# Designing a minibinder for an archaeal phosphopantetheine adenylyltransferase

The target is phosphopantetheine adenylyltransferase from Archaea, possibly a single domain of it: MWVYSGKTLILSIVRYCVQELNRVSTNRLKWVSVGGTFDVMHKGHWFLLEETFKVGDKAVVGITTDEFVSTMKKNHTVDTYRNRLSEVKSFLKEKGYLERAKIVPLYDPFGPTIDSDEIEGIIVSEETEVTAEVINKMRVERGKKPLLIFVITMVLADDGKPISSTRVRKQEVDRYGKLIG

The starting binder is: MKKYKVTSVLIDKYGNRVIQPEDMYEDAVKELLEEYKDLGVLKITKEKDEDGNPVVIYEGEDWILRVTLKEIQ

Predicted structure:
């Protein structure tokens, strides 16, 4: 937990947002974490990853293993870890983020975030915000500083509903969120 | 001196949120709330959350900063 005098990390982030300094930021955290299944990557996943590298110099990118996915209550088939990893690497390389990423398999929802002293922030979606809250509770119980939580808004399709891997797989929308007839 | 769990939530122009919980003493809370006034604030609103904790809302041109003060110990 941070002890403080009024000069907080969020104050620096607010000033960044207000000044709209988007190319160079003195507010970047050295290490952040982002995780997901990254099945059938779409604009929502691209946005999540892009926002990750705006706030972190480097990021631990967690990708759920096939074993972990099998324990989830999924009502559809998820692509293999190997293929999901390949798509993530390809995106990160195309955007120039690959050398700033440490990609790790996730066997649980938390990964290295519970115990790491190097990770300072966690990037989650609105759907996974609860996981970040649980992580911070567990970190505090272990005497660790809570992480700064970045909750990234869901990217909407043209019909005003979130883009999802299921909708893309069913061909209701394309990967950019455009409706498919 | 009173101690608070201060939760600052910034909502940016994209709807993204940044959440920072911090424990701090009352004098640091007062300093923080004054510093927040200098962020290009157009409107300040004071209210209470569902549990009766004070909430200070700073509204800028395209952002909102919501600060909740929960007294602890």
């Amino acid at each position: 937990m941070w002890v403080y005098s009024g000069k907080t990390l969020i104050l620096s982030i607010v000033r960044y947002c207000v000044q709209e300094l988007n190319r160079v930021s003195t507010n970047r955290l050295k290490w952040v974490s982002v995780g997901g299944t990254f099945d059938v990557m779409h604009k929502g996943h691209w946005f999540l990853l892009e926002e990750t590298f705006k706030v972190g110099d480097k990021a631990v990118v967690g990708i759920t293993t096939d074993e972990f996915v099998s324990t989830m209550k999924k009502n559809h088939t998820v692509d293999t870890y190997r293929n999901r990893l390949s798509e993530v690497k390809s995106f990160l390389k195309e955007k120039g983020y690959l050398e700033r990423a440490k990609i790790v398999p996730l066997y649980d929802p938390f990964g290295p975030t519970i115990d790491s002293d190097e990770i300072e922030g966690i990037i989650v979606s609105e759907e996974t915000e609860v996981t970040a809250e649980v992580i911070n509770k567990m970190r505090v119980e272990r005497g660790k500083k809570p992480l700064l939580i970045f909750v990234i808004t869901m990217v909407l399709a043209d019909d005003g509903k979130p883009i999802s891997s299921t909708r893309v797989r069913k061909q209701e929308v394309d990967r950019y969120g455009k409706l498919i007839g | 001196m009173k101690k608070y769990k201060v939760t600052s939530v910034l909502i940016d122009k994209y709807g993204n949120r940044v959440i920072q919980p911090e424990d701090m003493y009352e004098d640091a809370v007062k300093e923080l709330l004054e510093e927040y006034k200098d962020l290009g604030v157009l409107k300040i609103t004071k209210e209470k959350d569902e549990d009766g904790n004070p909430v200070v809302i700073y509204e800028g041109e395209d952002w909102i900063l919501r600060v909740t003060l929960k007294e602890i110990q």

All structures and binding changes here are computer predictions, not measurements.

## The binder's second strand

Trial 1. After R17W, does the binder bind the target more or less avidly?

Result: Far less avidly, the prediction suggests. Binder Arg17 forms a salt bridge with target Glu129, and it both packs against target Val151 and shares a backbone hydrogen bond with it. Tryptophan cannot supply the positive charge, and no reliable complex emerges.

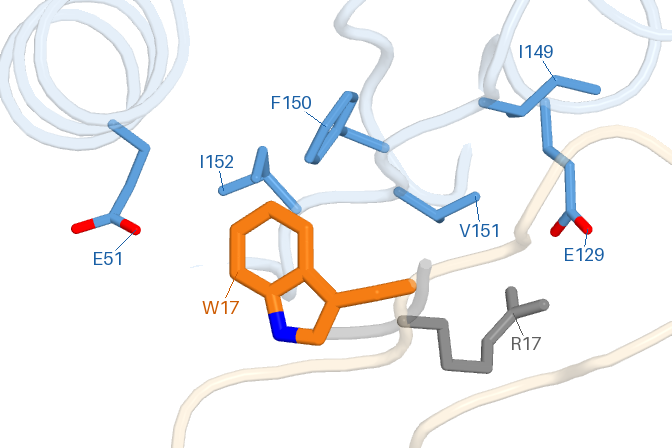
R17W overlaid on the parent's pose near target Glu129 and Val151, with the old side chain gray, the new one orange and target residues blue. These views use one predicted model apiece and draw its polar contacts as dashes; some don't hold up in repeat predictions, and the text doesn't count them.

Trial 2. Does N16D bring about stronger binding than that of the parent sequence, the best design so far?

Result: No, predicted binding weakens sharply. Binder Asn16 rests on target Ile152 and hydrogen-bonds to the backbone of target Thr153. Aspartate has a similar shape, but cannot donate a side-chain hydrogen bond and brings negative charge near target Glu51. Either could explain why its placement becomes uncertain.

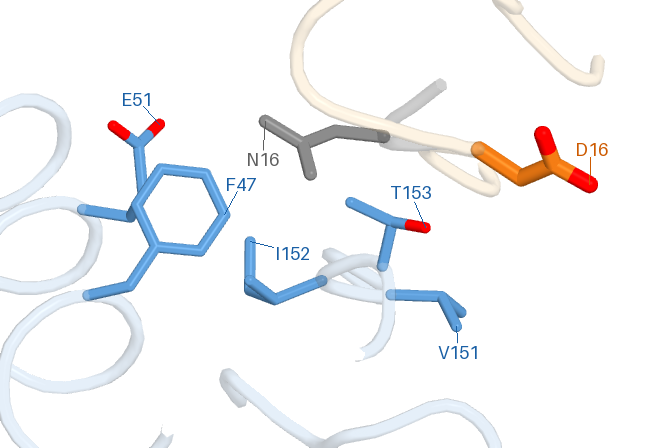
N16D overlaid on the parent's pose, with target Glu51, Ile152 and Thr153.

Trial 3. Quick sanity check on R17F: gain, loss, or wash?

Result: A large predicted loss, again without a trustworthy pose. Like tryptophan, phenylalanine offers a ring but no charge to pair with target Glu129. The starting sequence remains the parent.

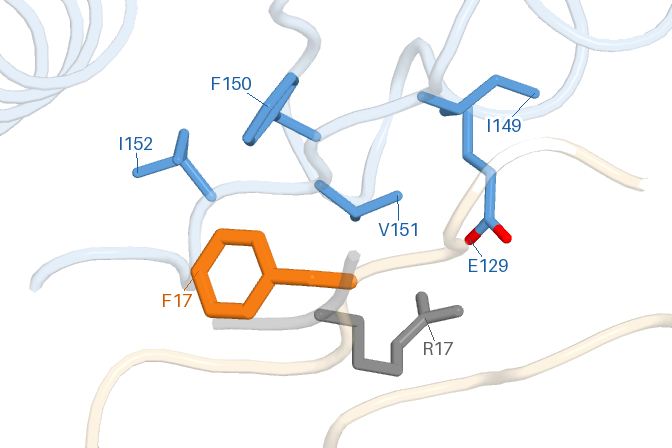
R17F overlaid on the parent's pose, with target Glu129 and Val151.

## Both strands and their connecting loop

Trial 4. After L10F/Y14N/P21W, does the binder hold the target more or less avidly?

Result: More avidly in the model, and this becomes the parent sequence. Binder Phe10 keeps leucine's contacts with target Val14 and Cys17 and adds target Val18. Binder Pro21 only grazed target Pro146, whereas the broad ring of Trp21 covers target Asn136, Val140 and Pro146. Binder position 14 just brushes target Thr153 either way. This trial alone cannot divide the credit.

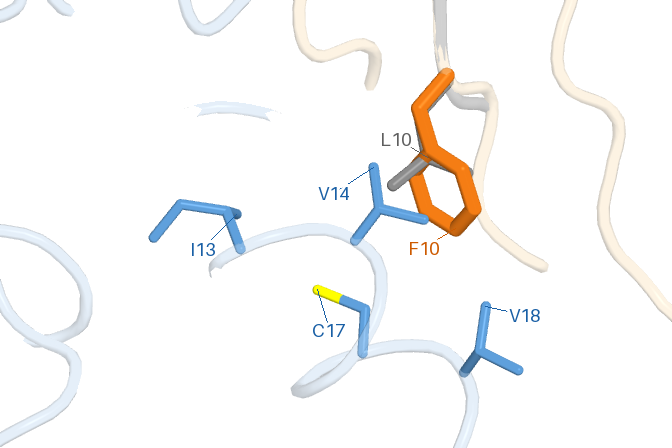
The L10F substitution beside target Val14, Cys17 and Val18.

Trial 5. Does the reversion W21P strengthen binding?

Result: No, modelled binding weakens. Proline still meets target Pro146 but loses Asn136 and Val140. With the other two substitutions held fixed, this suggests that binder Trp21 helps in this parent, probably by burying more surface, and it stays.

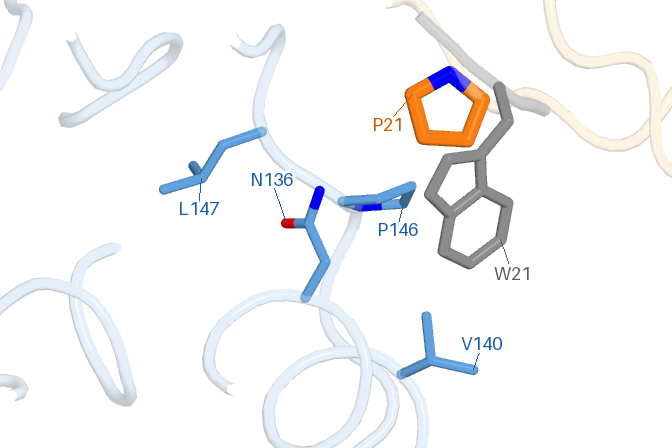
W21P beside target Asn136, Val140 and Pro146.

Trial 6. What about F10K: gain, loss, or wash?

Result: A predicted gain, which is carried forward. Binder Lys10 gives up phenylalanine's hydrophobic contacts and only skims target Asn22 and Ser25, while the whole binder shifts. Binder Val18 now meets target Val24, binder Gln20 meets target Cys17, and binder Trp21 trades target Val140 for Glu133. The benefit may come from this new seating more than from lysine's own contacts.

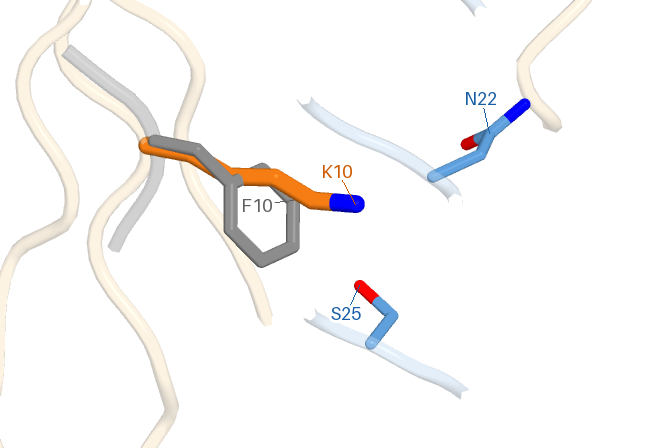
F10K near target Asn22 and Ser25, with the old binder overlaid on the new pose.

Trial 7. With R17L, is binding more or less avid?

Result: Much less avid, by prediction. The binder adopts a different pose, with Leu17 against target Tyr16, Glu20 and Leu148 and its backbone bonded to target Ile149 instead of Val151. All three uncharged replacements fare poorly, suggesting that the salt bridge to target Glu129 helps keep the strand aligned.

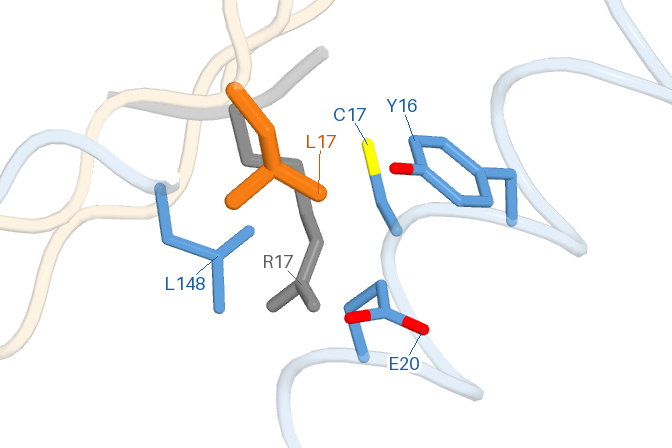
R17L near target Tyr16, Glu20 and Leu148, with the old binder overlaid on the new pose.

Trial 8. Does S8K yield stronger binding than the parent sequence?

Result: No, computed binding falls steeply. Binder Ser8 hardly reaches target Leu21, while lysine packs against it. Meanwhile binder Gln20 loses target Cys17, and binder Trp21 leaves target Glu133 and Asn136 for Val140. The longer, charged side chain may disturb how the neighbouring strand sits.

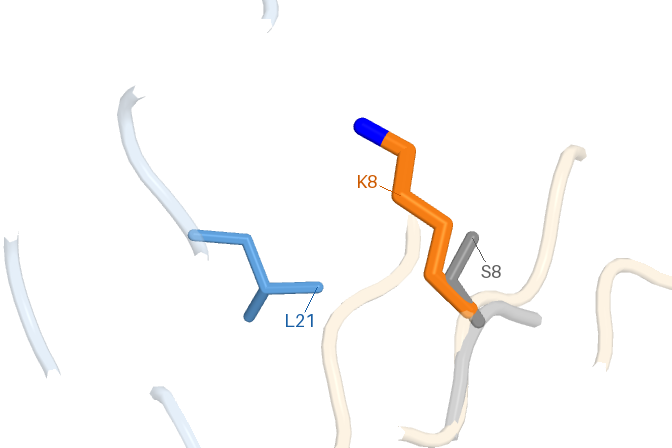
S8K beside target Leu21.

Trial 9. A quick check on I19E: gain, loss, or wash?

Result: A large predicted loss, with no dependable pose. Binder Ile19 packs against target Ile149, and their backbones are hydrogen-bonded. Glutamate puts a charge on this hydrophobic contact, near acidic target Glu129, and is less suited to a strand than isoleucine. Any of these may contribute.

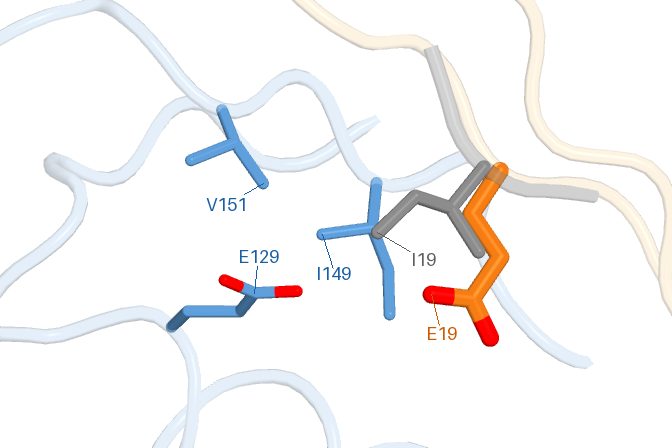
I19E with target Glu129, Ile149 and Val151.

## The first helix and the second strand

Trial 10. After I19L/L32Y/Y36F, does the binder bind more or less avidly?

Result: Far less avidly, the model suggests. Binder Leu19 keeps isoleucine's contacts with target Ile149, and binder Phe36 keeps tyrosine's with target Val18 and Leu21. Binder Tyr32 extends leucine's contact with target Val14 to Cys17 and Val18. Elsewhere, binder Asn16 gains a hydrogen bond to target Glu51, and binder Trp21 swaps target Glu133 and Lys137 for Val140. These contacts do not explain so large a drop, and no single substitution can be blamed.

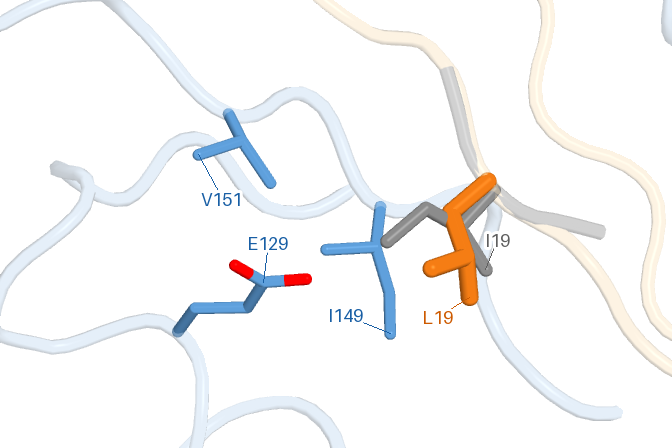
The I19L substitution with target Glu129, Ile149 and Val151.

Trial 11. Does Q20A bring about stronger binding?

Result: No, binding is expected to weaken. Binder Gln20 hydrogen-bonds to the backbone of target Cys17 and lies against target Cys17, Leu21 and Leu148. Alanine, short and without a polar tip, touches only target Ile13. The pose shifts and binder Ile19 stops packing on target Ile149, so glutamine probably helps seat the strand.

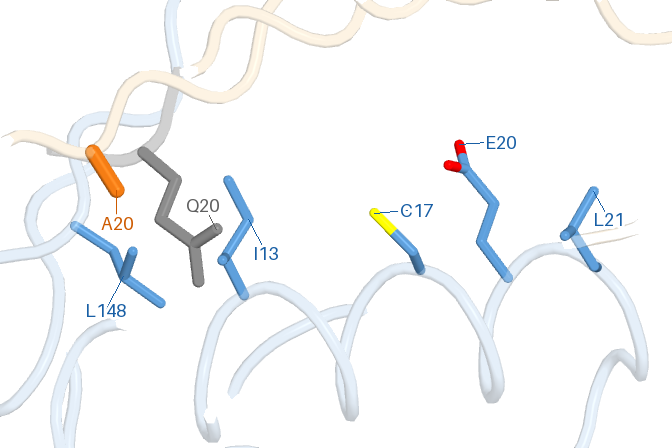
Q20A among target Ile13, Cys17, Leu21 and Leu148.

Trial 12. And L32M: gain, loss, or wash?

Result: A modelled loss. Binder Leu32 rests on target Val14, but methionine finds no lasting contact, although binder Leu39 picks up target Val18. Branched leucine may fit this surface better than a more flexible chain. The parent from trial 6 still stands.

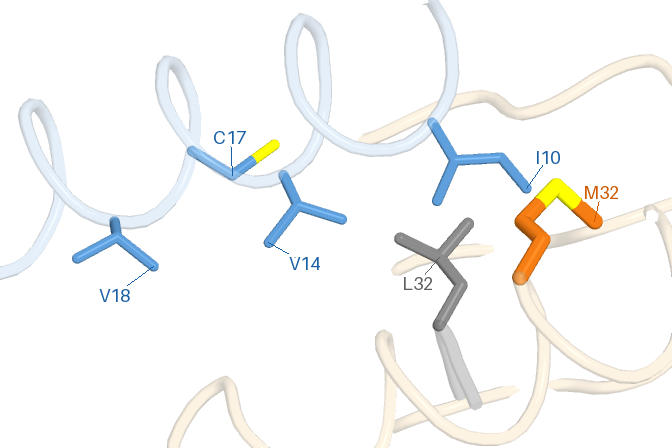
L32M facing target Ile10, Val14, Cys17 and Val18.

## The loop, the helix and the flanking strand positions

Trial 13. After N14A, is the target bound more or less avidly?

Result: Apparently neither; predicted binding looks about the same. Asparagine and alanine both only graze target Thr153, so this binder loop side chain probably adds little. The parent keeps Asn14.

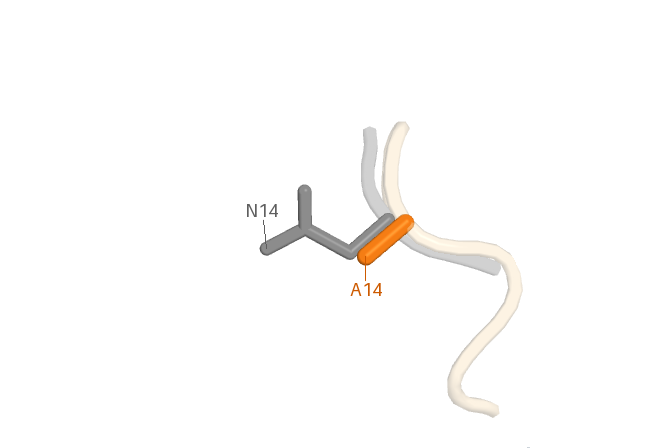
N14A, with no target residue close enough to draw.

Trial 14. Does E31Q improve on the parent's binding?

Result: No; computed binding roughly matches it, and binder Glu31 stays. Both side chains lie against target Ile10, Leu11 and Val14. These nonpolar partners presumably feel the carbon stem that glutamate and glutamine share, making the charge unimportant.

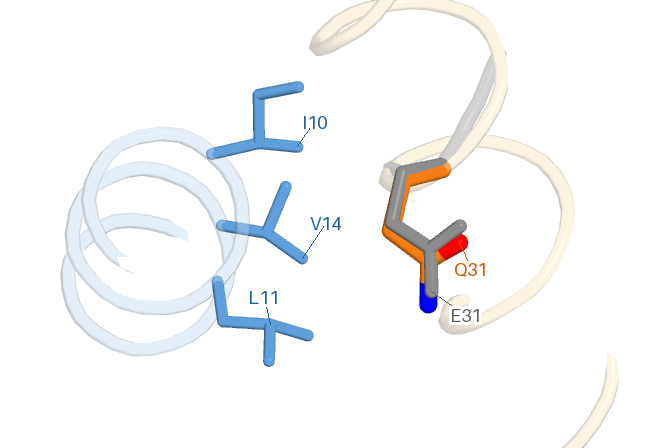
E31Q against target Ile10, Leu11 and Val14.

Trial 15. W21P again, now with binder Lys10 in place: gain, loss, or wash?

Result: A predicted wash, so Trp21 stays. Tryptophan covers target Glu133, Asn136, Lys137 and Pro146, whereas proline just brushes Asn136 and Pro146. The binder shifts, losing some contacts but bringing its Lys10 to target Cys17 and its Val18 to target Ile13 and Tyr16, which may compensate. Set beside trial 5, this shows that a substitution's predicted effect can depend on the surrounding sequence.

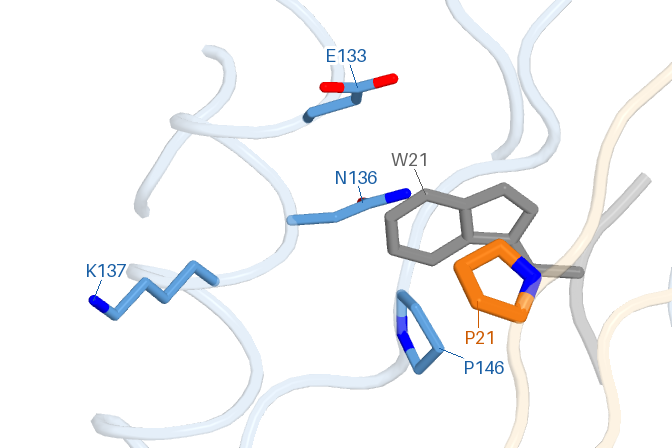
W21P beside target Glu133, Asn136, Lys137 and Pro146.

Trial 16. After K13E, does the binder bind more or less avidly?

Result: More avidly, it is predicted, and this becomes the parent sequence. Neither residue at this binder loop position touches the target consistently. However, binder Lys10 gains a hydrogen bond to target Asn22, and binder Val18 moves from target Val24 to Leu21 and Leu148. The effect seems indirect, and the contacts do not reveal how reversing the charge produces it.

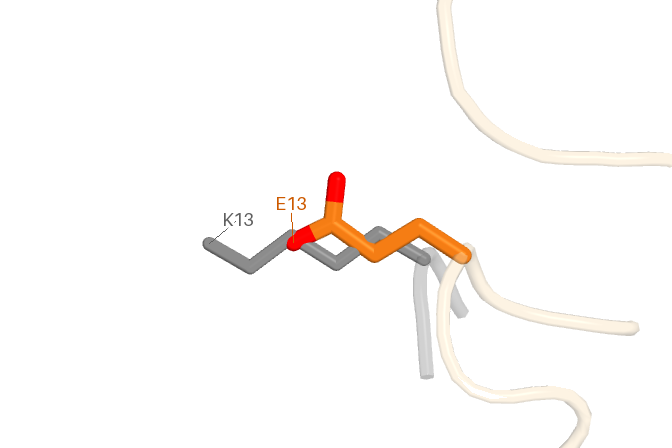
K13E, with no target residue near enough to show.

Trial 17. Does S8K strengthen binding in this new parent?

Result: No, predicted binding weakens greatly, this time without a reliable pose. Binder Ser8 again only skims target Leu21. Lysine's poor showing in both parents suggests that its length or charge is unwelcome here.

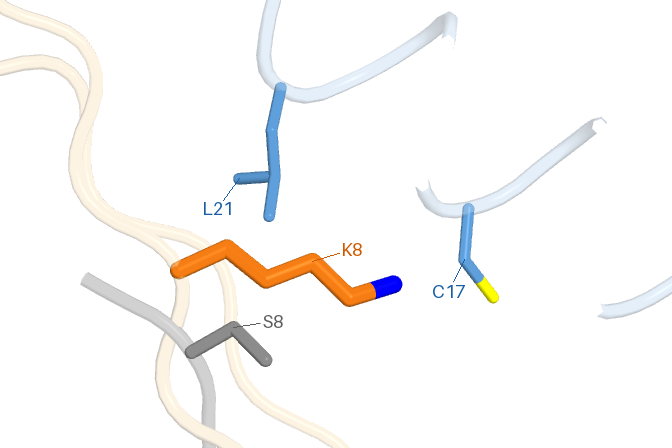
S8K overlaid on the parent's pose, with target Cys17 and Leu21.

## What this target wants from a binder

The best design comes from trial 16 and carries L10K/K13E/Y14N/P21W. Its interface is modelled with confidence, and it is predicted to bind far better than the start.

Its sequence is: MKKYKVTSVKIDENGNRVIQWEDMYEDAVKELLEEYKDLGVLKITKEKDEDGNPVVIYEGEDWILRVTLKEIQ

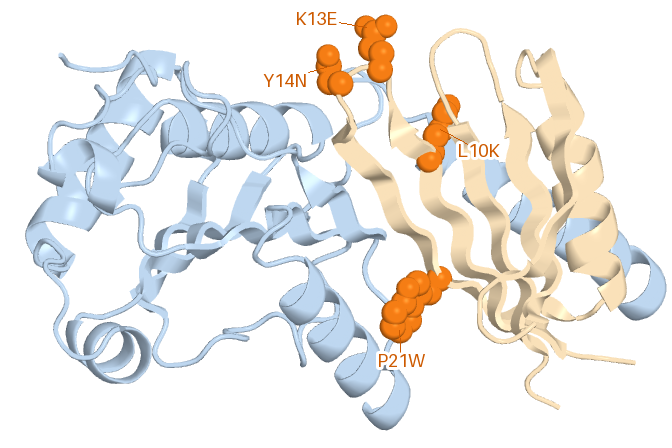
The final complex, with the target pale blue, the binder pale orange and side chains that differ from the start as orange spheres.

The predictions favor a binder strand paired with the target's strand at Ile149 and Val151. Along the binder, they favor neutral, hydrogen-bonding Asn16 at target Thr153, positive Arg17 opposite target Glu129, and hydrophobic Ile19 on target Ile149. The long, polar binder Gln20 reaches target Cys17 and Glu20. Binder Val18, never varied, lies against target Leu21, Leu148 and Phe150. Binder Trp21 covers target Asn136, Lys137 and Pro146, though it helps in only one of the two parents tested.

The binder's helix covers the target's hydrophobic Ile10, Leu11, Val14, Val18 and Leu21. Here the predictions prefer leucine to methionine at binder position 32 and accept glutamate or glutamine at 31. Elsewhere on the binder they favor Lys10, which hydrogen-bonds to target Asn22, and Glu13, with little preference between asparagine and alanine at 14.

They argue against hydrophobic replacements for binder Arg17, acidic residues at 16 or 19, alanine at 20, lysine at 8, and the I19L/L32Y/Y36F combination. An added contact is worth judging by what happens to the rest of the interface.